# Changing the side chains of a minibinder against FlgB

The target is the flagellar basal body rod protein FlgB from a Deltaproteobacteria bacterium.

Target sequence: MAGPTLFDTGLQTLQKAIELRQLRQQVIAGNVANADTPGYHPRRVDFEKELQQAVRQSAGVRKTRARHLGPGGGPDKVTPEVHLEPDAVNVDQEMTRLAENQILYEAAVQALNKKLGLLKYVAQGGR

Starting binder sequence: SEEEFAILDEIIYTIILIGDTDDKEKNKKIYKKIKKAYEEFAKENGPDDEIESMFDKLEKVVEGQ

Structure prediction before any mutation:
């Protein structure tokens, strides 16, 4: 099997991105559902900064095989921040965000499936 | 191949970085950079329909919103 540390970090990152986008989808759908609720402020899920840091630890000059190759402080440690926006719900913006997050979720799932297929291909001797 | 795995990892990281950033110009630059890398990979190794489908999705997000 190709070096498991190289793919373990990438798989953890994809799995975390999928989880975070699922949460964001639920939050955006909740904002749309409450667009007419008096006093309701849209909720936002932020995770890109923390996820970007985790990716940076496994990519670029430091990307692979940090000494001892553990994913300490890696993608599995990313905790999303949920906060309230000051303005009321804008349904058109929320629907756009919902559509964008859906597309990126699907792309992440597709990328995960592709990466798993390549791992299987390598395990079978590159056929 | 090692080259195929490298380009796939770069695509995966690009997918993670694109999305909810408020810097659309940065997203476009990242998209163009990784698209060019894929095109050079595809010239030597042939196109990959699954990777091209991922780029279609990324393009919709980067160009649309």

All structures and effects described here are computed predictions, and none has been checked by experiment.

## F5L and L8R

The starting binder is the template until a variant betters it. In its first helix, F5 lies against target L118 and V122, and L8 against target K114 and L118. With F5L and L8R, affinity is estimated to be far lower than the template's. No reliable binding arrangement emerges. Arginine brings a positive charge near target K114, a plausible cause, though the smaller residue at position 5 may contribute.

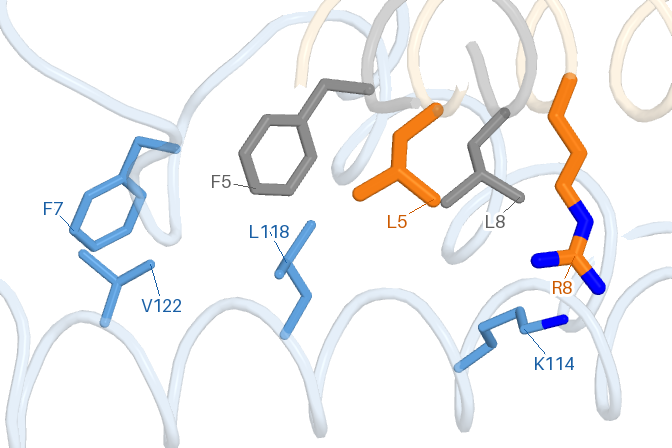
F5L and L8R near target F7, K114, L118 and V122, with old side chains in gray, new ones in orange and target residues in blue. Throughout, dashed lines are the polar contacts of just the one model drawn; the discussion ignores those that don't recur across predictions.

## F5L and E50K

F5L is now paired with a charge reversal at binder E50, a third-helix residue that forms a salt bridge with target K114. Predicted binding is impaired. L5 keeps target L118 but misses V122, and K50 finds no lasting partner. Both the lost nonpolar contact and the lost charge pair probably matter.

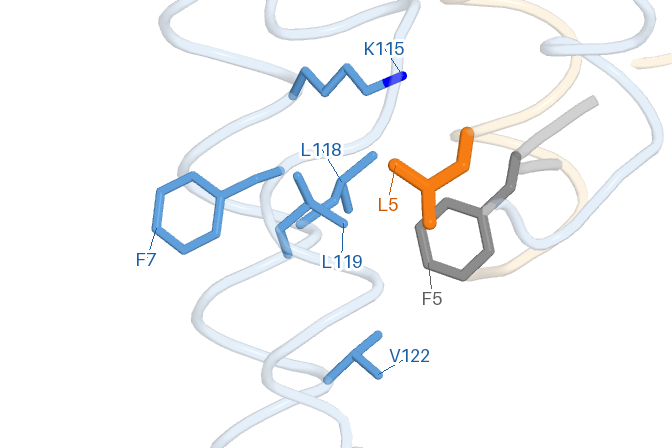
F5L beside target K115, L118, L119 and V122.

## I16L, L17Y and K57W

Binder I16 touches target T13 and L51, and L17 touches target Q52. Binder K57 lies along target I103, E106 and A107 and hydrogen-bonds to Q110. If all three change, binding is likely to be much poorer. The binder cannot be placed reliably. The new rings may be too bulky, but no single change can be blamed.

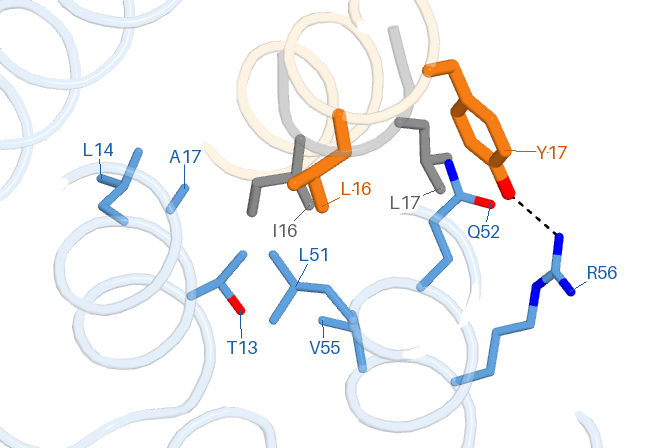
I16L and L17Y near target T13, L14, L51, Q52, V55 and R56.

## F5W and D9E

These changes enlarge binder F5, which covers target L118 and V122, and lengthen D9, which pairs with target K115. This variant's computed affinity is down. W5 meets target P4, K115, L118 and L119 but not V122. E9 loses the salt bridge and sits near target D8, so repulsion between acids may outweigh anything the larger ring adds.

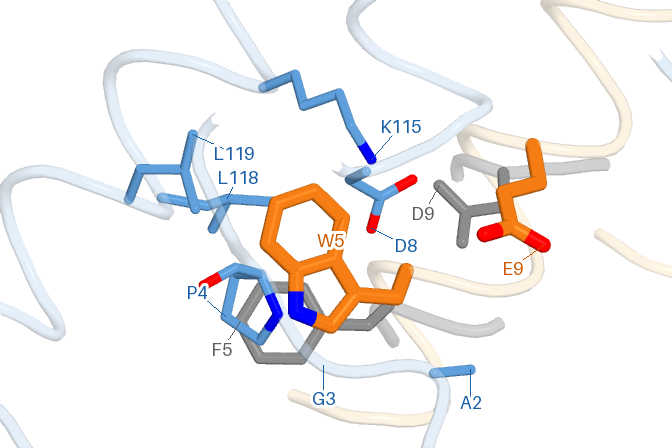
F5W and D9E among target P4, D8, K115, L118 and L119.

## I15A, K60N and V61I

Binder I15 rests on target A107, K60 grazes target I103, and V61 contacts target I103 and L104. The variant's modelled grip loosens sharply. Its position on the target is uncertain. Alanine may leave a gap beside A107, or isoleucine may crowd the neighboring patch.

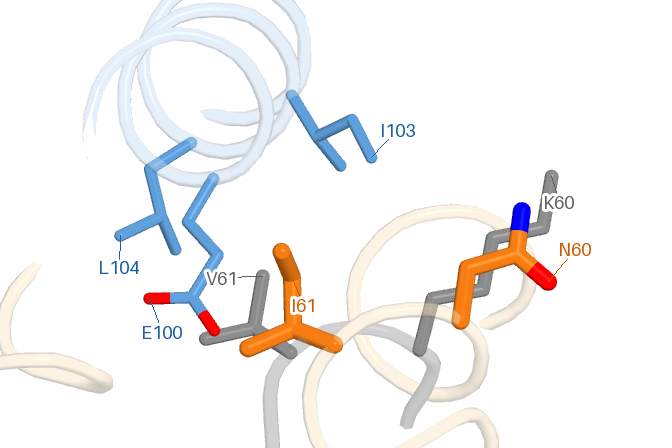
V61I and K60N beside target E100, I103 and L104.

## E50W, I51D and M54Q

Binder E50, I51 and M54 all meet target K114, and M54 also touches target Q110 and A111. The variant's affinity is estimated to fall far below the template's. No dependable complex is found. Replacing two nonpolar side chains with polar ones, while removing E50's salt bridge, probably dismantles the packing around K114.

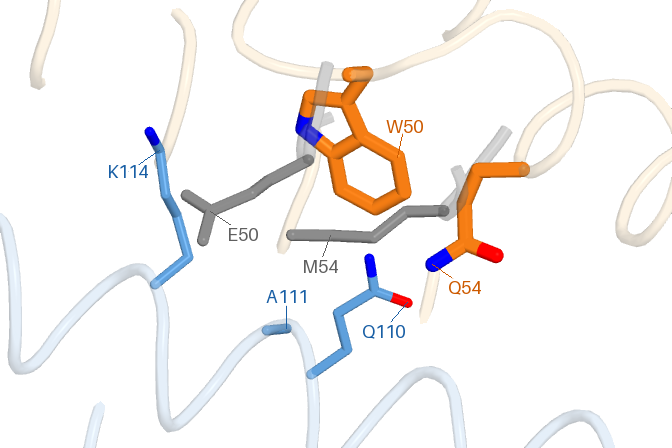
M54Q and E50W near target Q110, A111 and K114, with the variant laid onto the earlier design's pose.

## E4L, D22K and E50D

Binder E4 only brushes target L118, the loop residue D22 has no regular partner, and E50 pairs with target K114. Binding is predicted to improve, and this variant becomes the template.

L4 settles against target L118. D50 keeps the salt bridge and adds a backbone hydrogen bond with target Q110. On the other hand, K22 sits near the like-charged target R97, and binder I51 loses contact with K114. The added nonpolar contact and the shorter acid are plausible sources of the gain, but neither is tried alone.

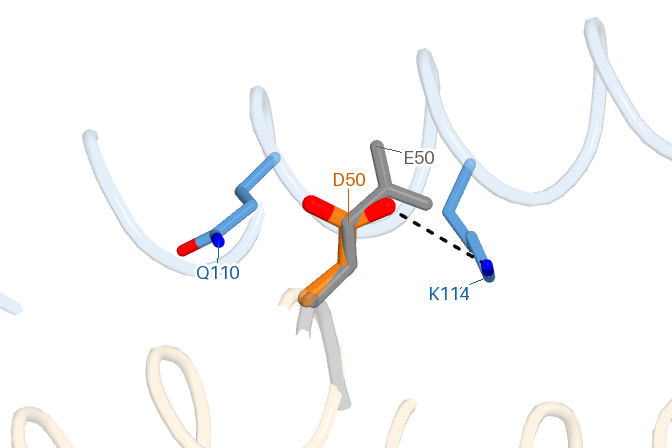
E50D beside target Q110 and K114.

## F5I, L8G and G19N

In the new template, F5 covers target L118, L119 and V122, while L8 lies against target K114 and K115. Binder G19 skims target R21, R24, E48 and L104. With these changes, binding is likely to be much poorer. I5 retains only L118, and neither G8 nor N19 holds a contact. Binder I15 gains a backbone hydrogen bond with target R21, apparently too little to offset the lost packing. Glycine also tends to destabilize helices.

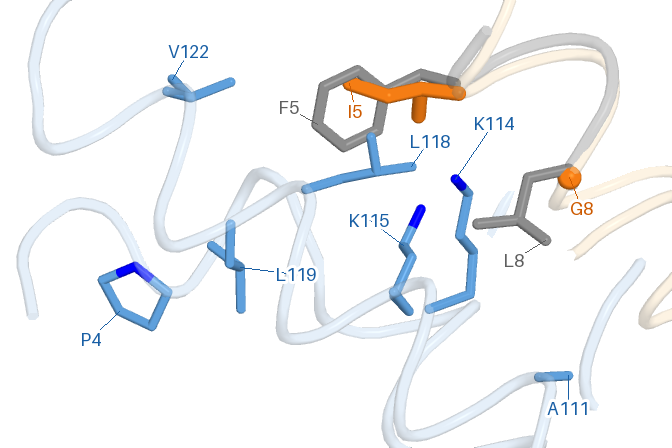
F5I and L8G near target A111, K114, K115, L118, L119 and V122.

## I12L, S53L and K60S

Binder I12 touches target L14, S53 hydrogen-bonds to target Q110, and K60 is at the edge of target I103. Predicted affinity goes down. L12 loses its contact, L53 cannot make the hydrogen bond, and S60 remains marginal. The binder shifts: Y13 reaches target G10 and L14, and I16 reaches target A107, while L4 leaves target L118 and F5 leaves target L119 and V122. These distant losses suggest that local changes can unseat a whole helix.

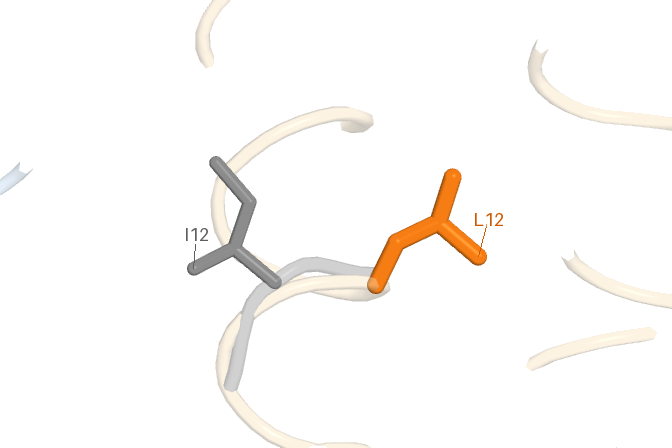
I12L, with the old binder laid onto the new pose and no target residue close enough to draw.

## L8W, D50L and K57N

Binder L8 contacts target K114 and K115, D50 engages target K114 and Q110, and K57 spans target I103, E106 and A107 while bonding to Q110. The predicted hold on the target becomes much looser. The model settles on no trustworthy arrangement. Likely contributors are crowding by tryptophan, the missing acid at position 50 and asparagine's short reach.

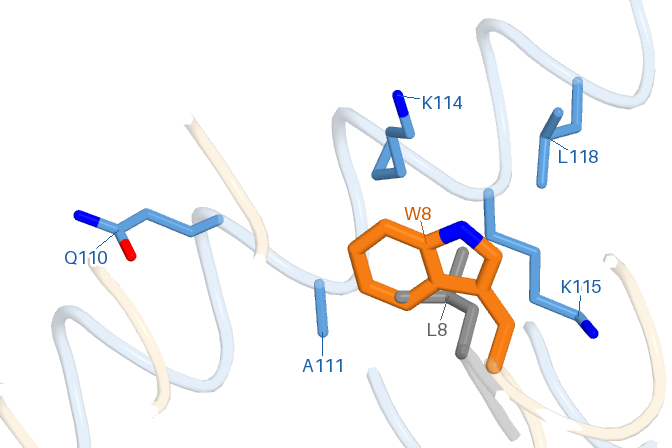
L8W near target Q110, A111, K114, K115 and L118.

## L17F and M54K

Binder L17 lies against target Q52, and M54 against target Q110, A111 and K114. Estimated affinity is far lower than the template's. The binder has no reliable placement. K54 would put a positive charge in a nonpolar site next to target K114, although the ring at position 17 could also be responsible.

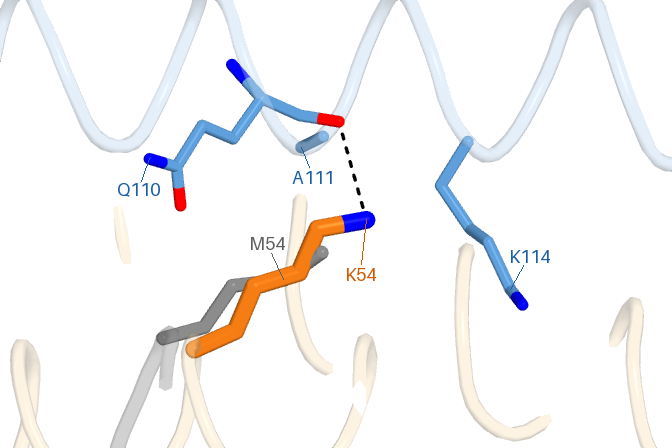
M54K beside target Q110, A111 and K114.

## L17Q and D48L

Here the changes fall on binder L17, beside target Q52, and binder D48, which reaches from a loop to pair with target K114. Predicted binding is essentially unchanged, and the template stays. Q17 makes only glancing contact with Q52, and L48 has no stable partner. Binder L8 gains target A111 and I51 regains target K114. Either the lost contacts are dispensable or the new packing compensates.

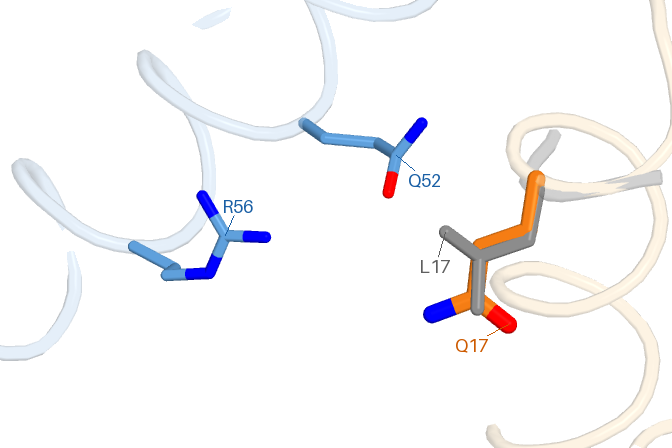
L17Q near target Q52 and R56.

## L4W, I12Q and K57Y

Binder L4 touches target L118, I12 touches target L14, and K57 combines contact along target I103, E106 and A107 with its bond to Q110. If these changes are made, binding is likely to be far poorer. W4 leaves L118, while Q12 still meets L14. Y57 keeps the packing, and binder K60 moves onto target I103, but positions 57 and 53 both lose their hydrogen bonds to Q110. Filling the space evidently may not replace the polar interactions.

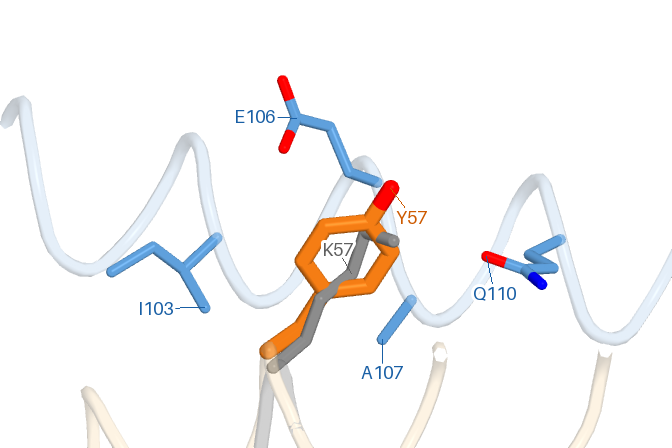
K57Y alongside target I103, E106, A107 and Q110.

## I16L and M54I

Binder I16 contacts target T13 and L51, and M54 contacts target Q110, A111 and K114. Computed affinity is up, making this variant the template.

L16 keeps its partners and adds target Q52. I54 stays on Q110 and A111 but gives up K114. Binder L8, I12 and K57 gain packing against target A111, T13 and Q110, respectively, while D50 loses its backbone hydrogen bond. Reshaping these side chains while keeping them nonpolar seems to seat both helices better. I16L also appeared with L17Y and K57W, so that earlier loss more likely came from its companions.

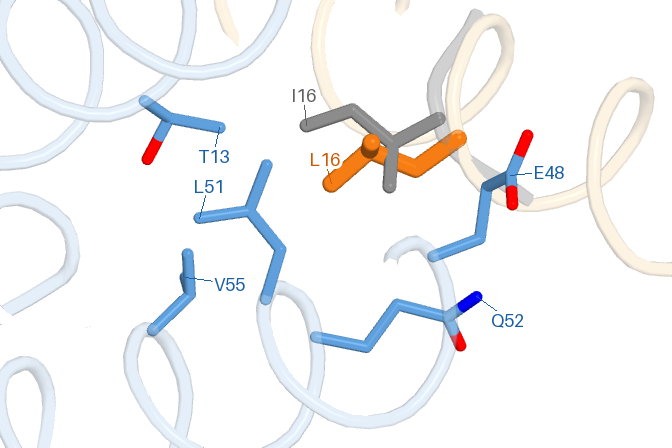
I16L among target T13, E48, L51, Q52 and V55.

## F5M and E10K

Binder F5 covers target L118, L119 and V122, whereas E10 has no persistent contact. The modelled grip neither tightens nor loosens, so neither change is kept. M5 retains L118 and L119 and trades V122 for target K115, while K10 stays out of contact. Flexible methionine appears able to stand in for the ring.

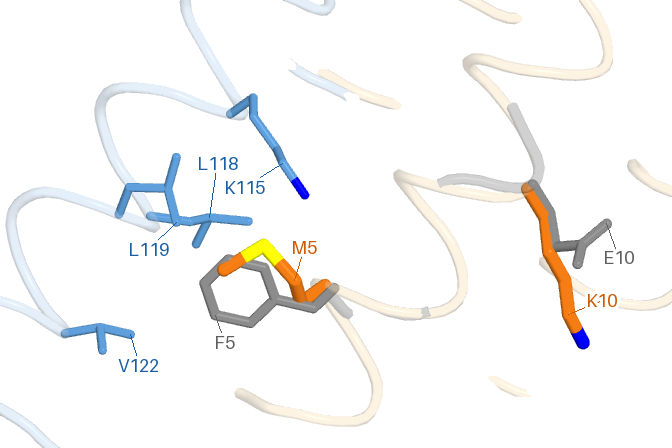
F5M and E10K, shown with target K115, L118, L119 and V122.

## F5M, Y13N and D20S

F5M, at the same nonpolar patch, is joined by changes to binder Y13, which hydrogen-bonds to target R56, and D20, which touches target E48 and pairs with K49. Affinity is estimated to be close to the template's, and the template is retained. M5 behaves as before, N13 loses contact, and S20 keeps only E48. Binder I12 also leaves target T13. The lost polar bonds may be worth little because water competes for them.

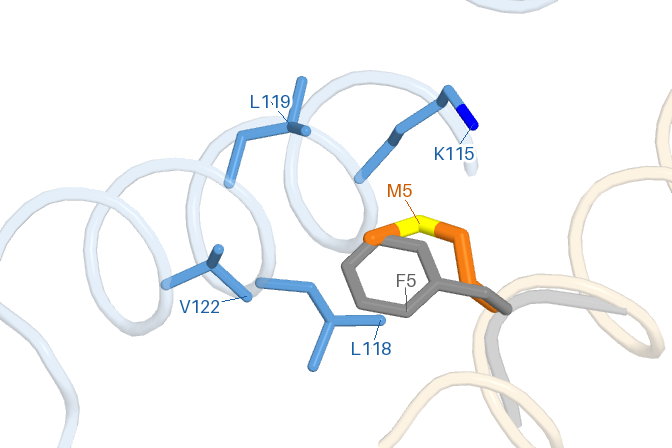
F5M near target K115, L118, L119 and V122.

## L8K and K57F

Binder L8 sits against target A111, K114 and K115, and K57 runs from target I103 to its hydrogen bond with Q110. Predicted binding is severely impaired. No credible arrangement results. K8 would face the target's lysines and F57 cannot supply the hydrogen bond, so either change could account for the drop.

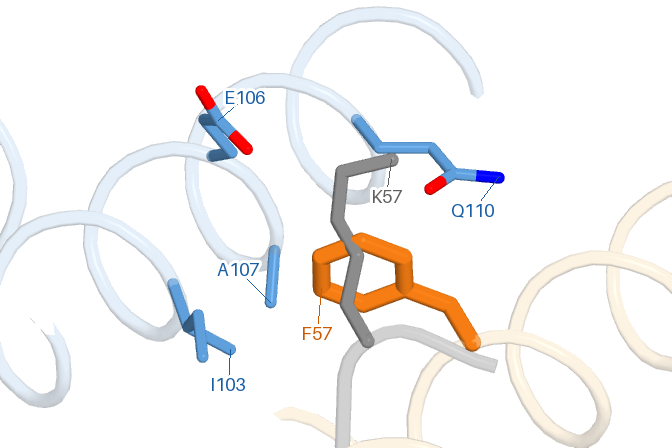
K57F beside target I103, E106, A107 and Q110.

## The final design

The best design carries E4L, I16L, D22K, E50D and M54I. It is predicted to bind far better than the starting binder, with a confidently modelled interface. In this model, binder K22 forms a salt bridge with target E100, and I51 again contacts target K114.

Final binder sequence: SEELFAILDEIIYTILLIGDTKDKEKNKKIYKKIKKAYEEFAKENGPDDDIESIFDKLEKVVEGQ

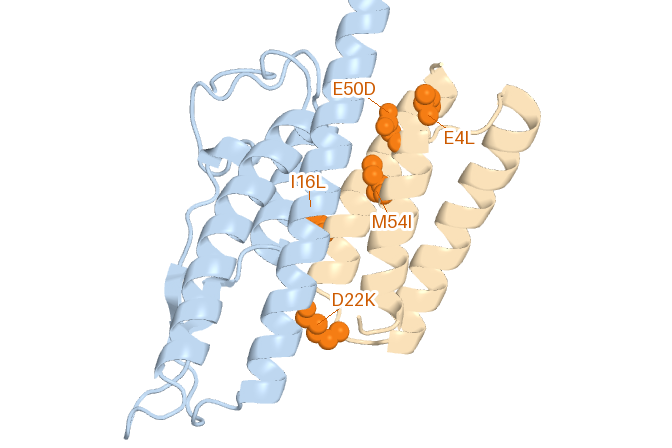
The final complex, with the target in pale blue, the binder in pale orange and side chains that differ from the start as orange spheres.

## What this target wants from a binder

The predictions favor nonpolar side chains along the binder's first helix: leucine at 4 and phenylalanine or methionine at 5 for the patch around target L118, and leucine at 8 against target A111, K114 and K115. Isoleucines at 12 and 15 and leucine at 16 cover target L14, A107 and L51, respectively. On the third helix, I51, I54 and V61 continue the packing.

The favored polar partners are aspartates at binder positions 9 and 50, for target K115 and K114, and S53 and K57 for target Q110. Binder positions 10, 13, 17, 20 and 48 appear more tolerant of the substitutions in the neutral variants.

The predictions argue against positive charges at binder positions 8, 50 and 54, near the target's lysines, and against glycine or tryptophan at 8, polar residues at 54, and aromatic or short replacements for K57. Because every variant combines changes, these preferences are inferred from recurring patterns and contacts, and no individual change has a separately established effect.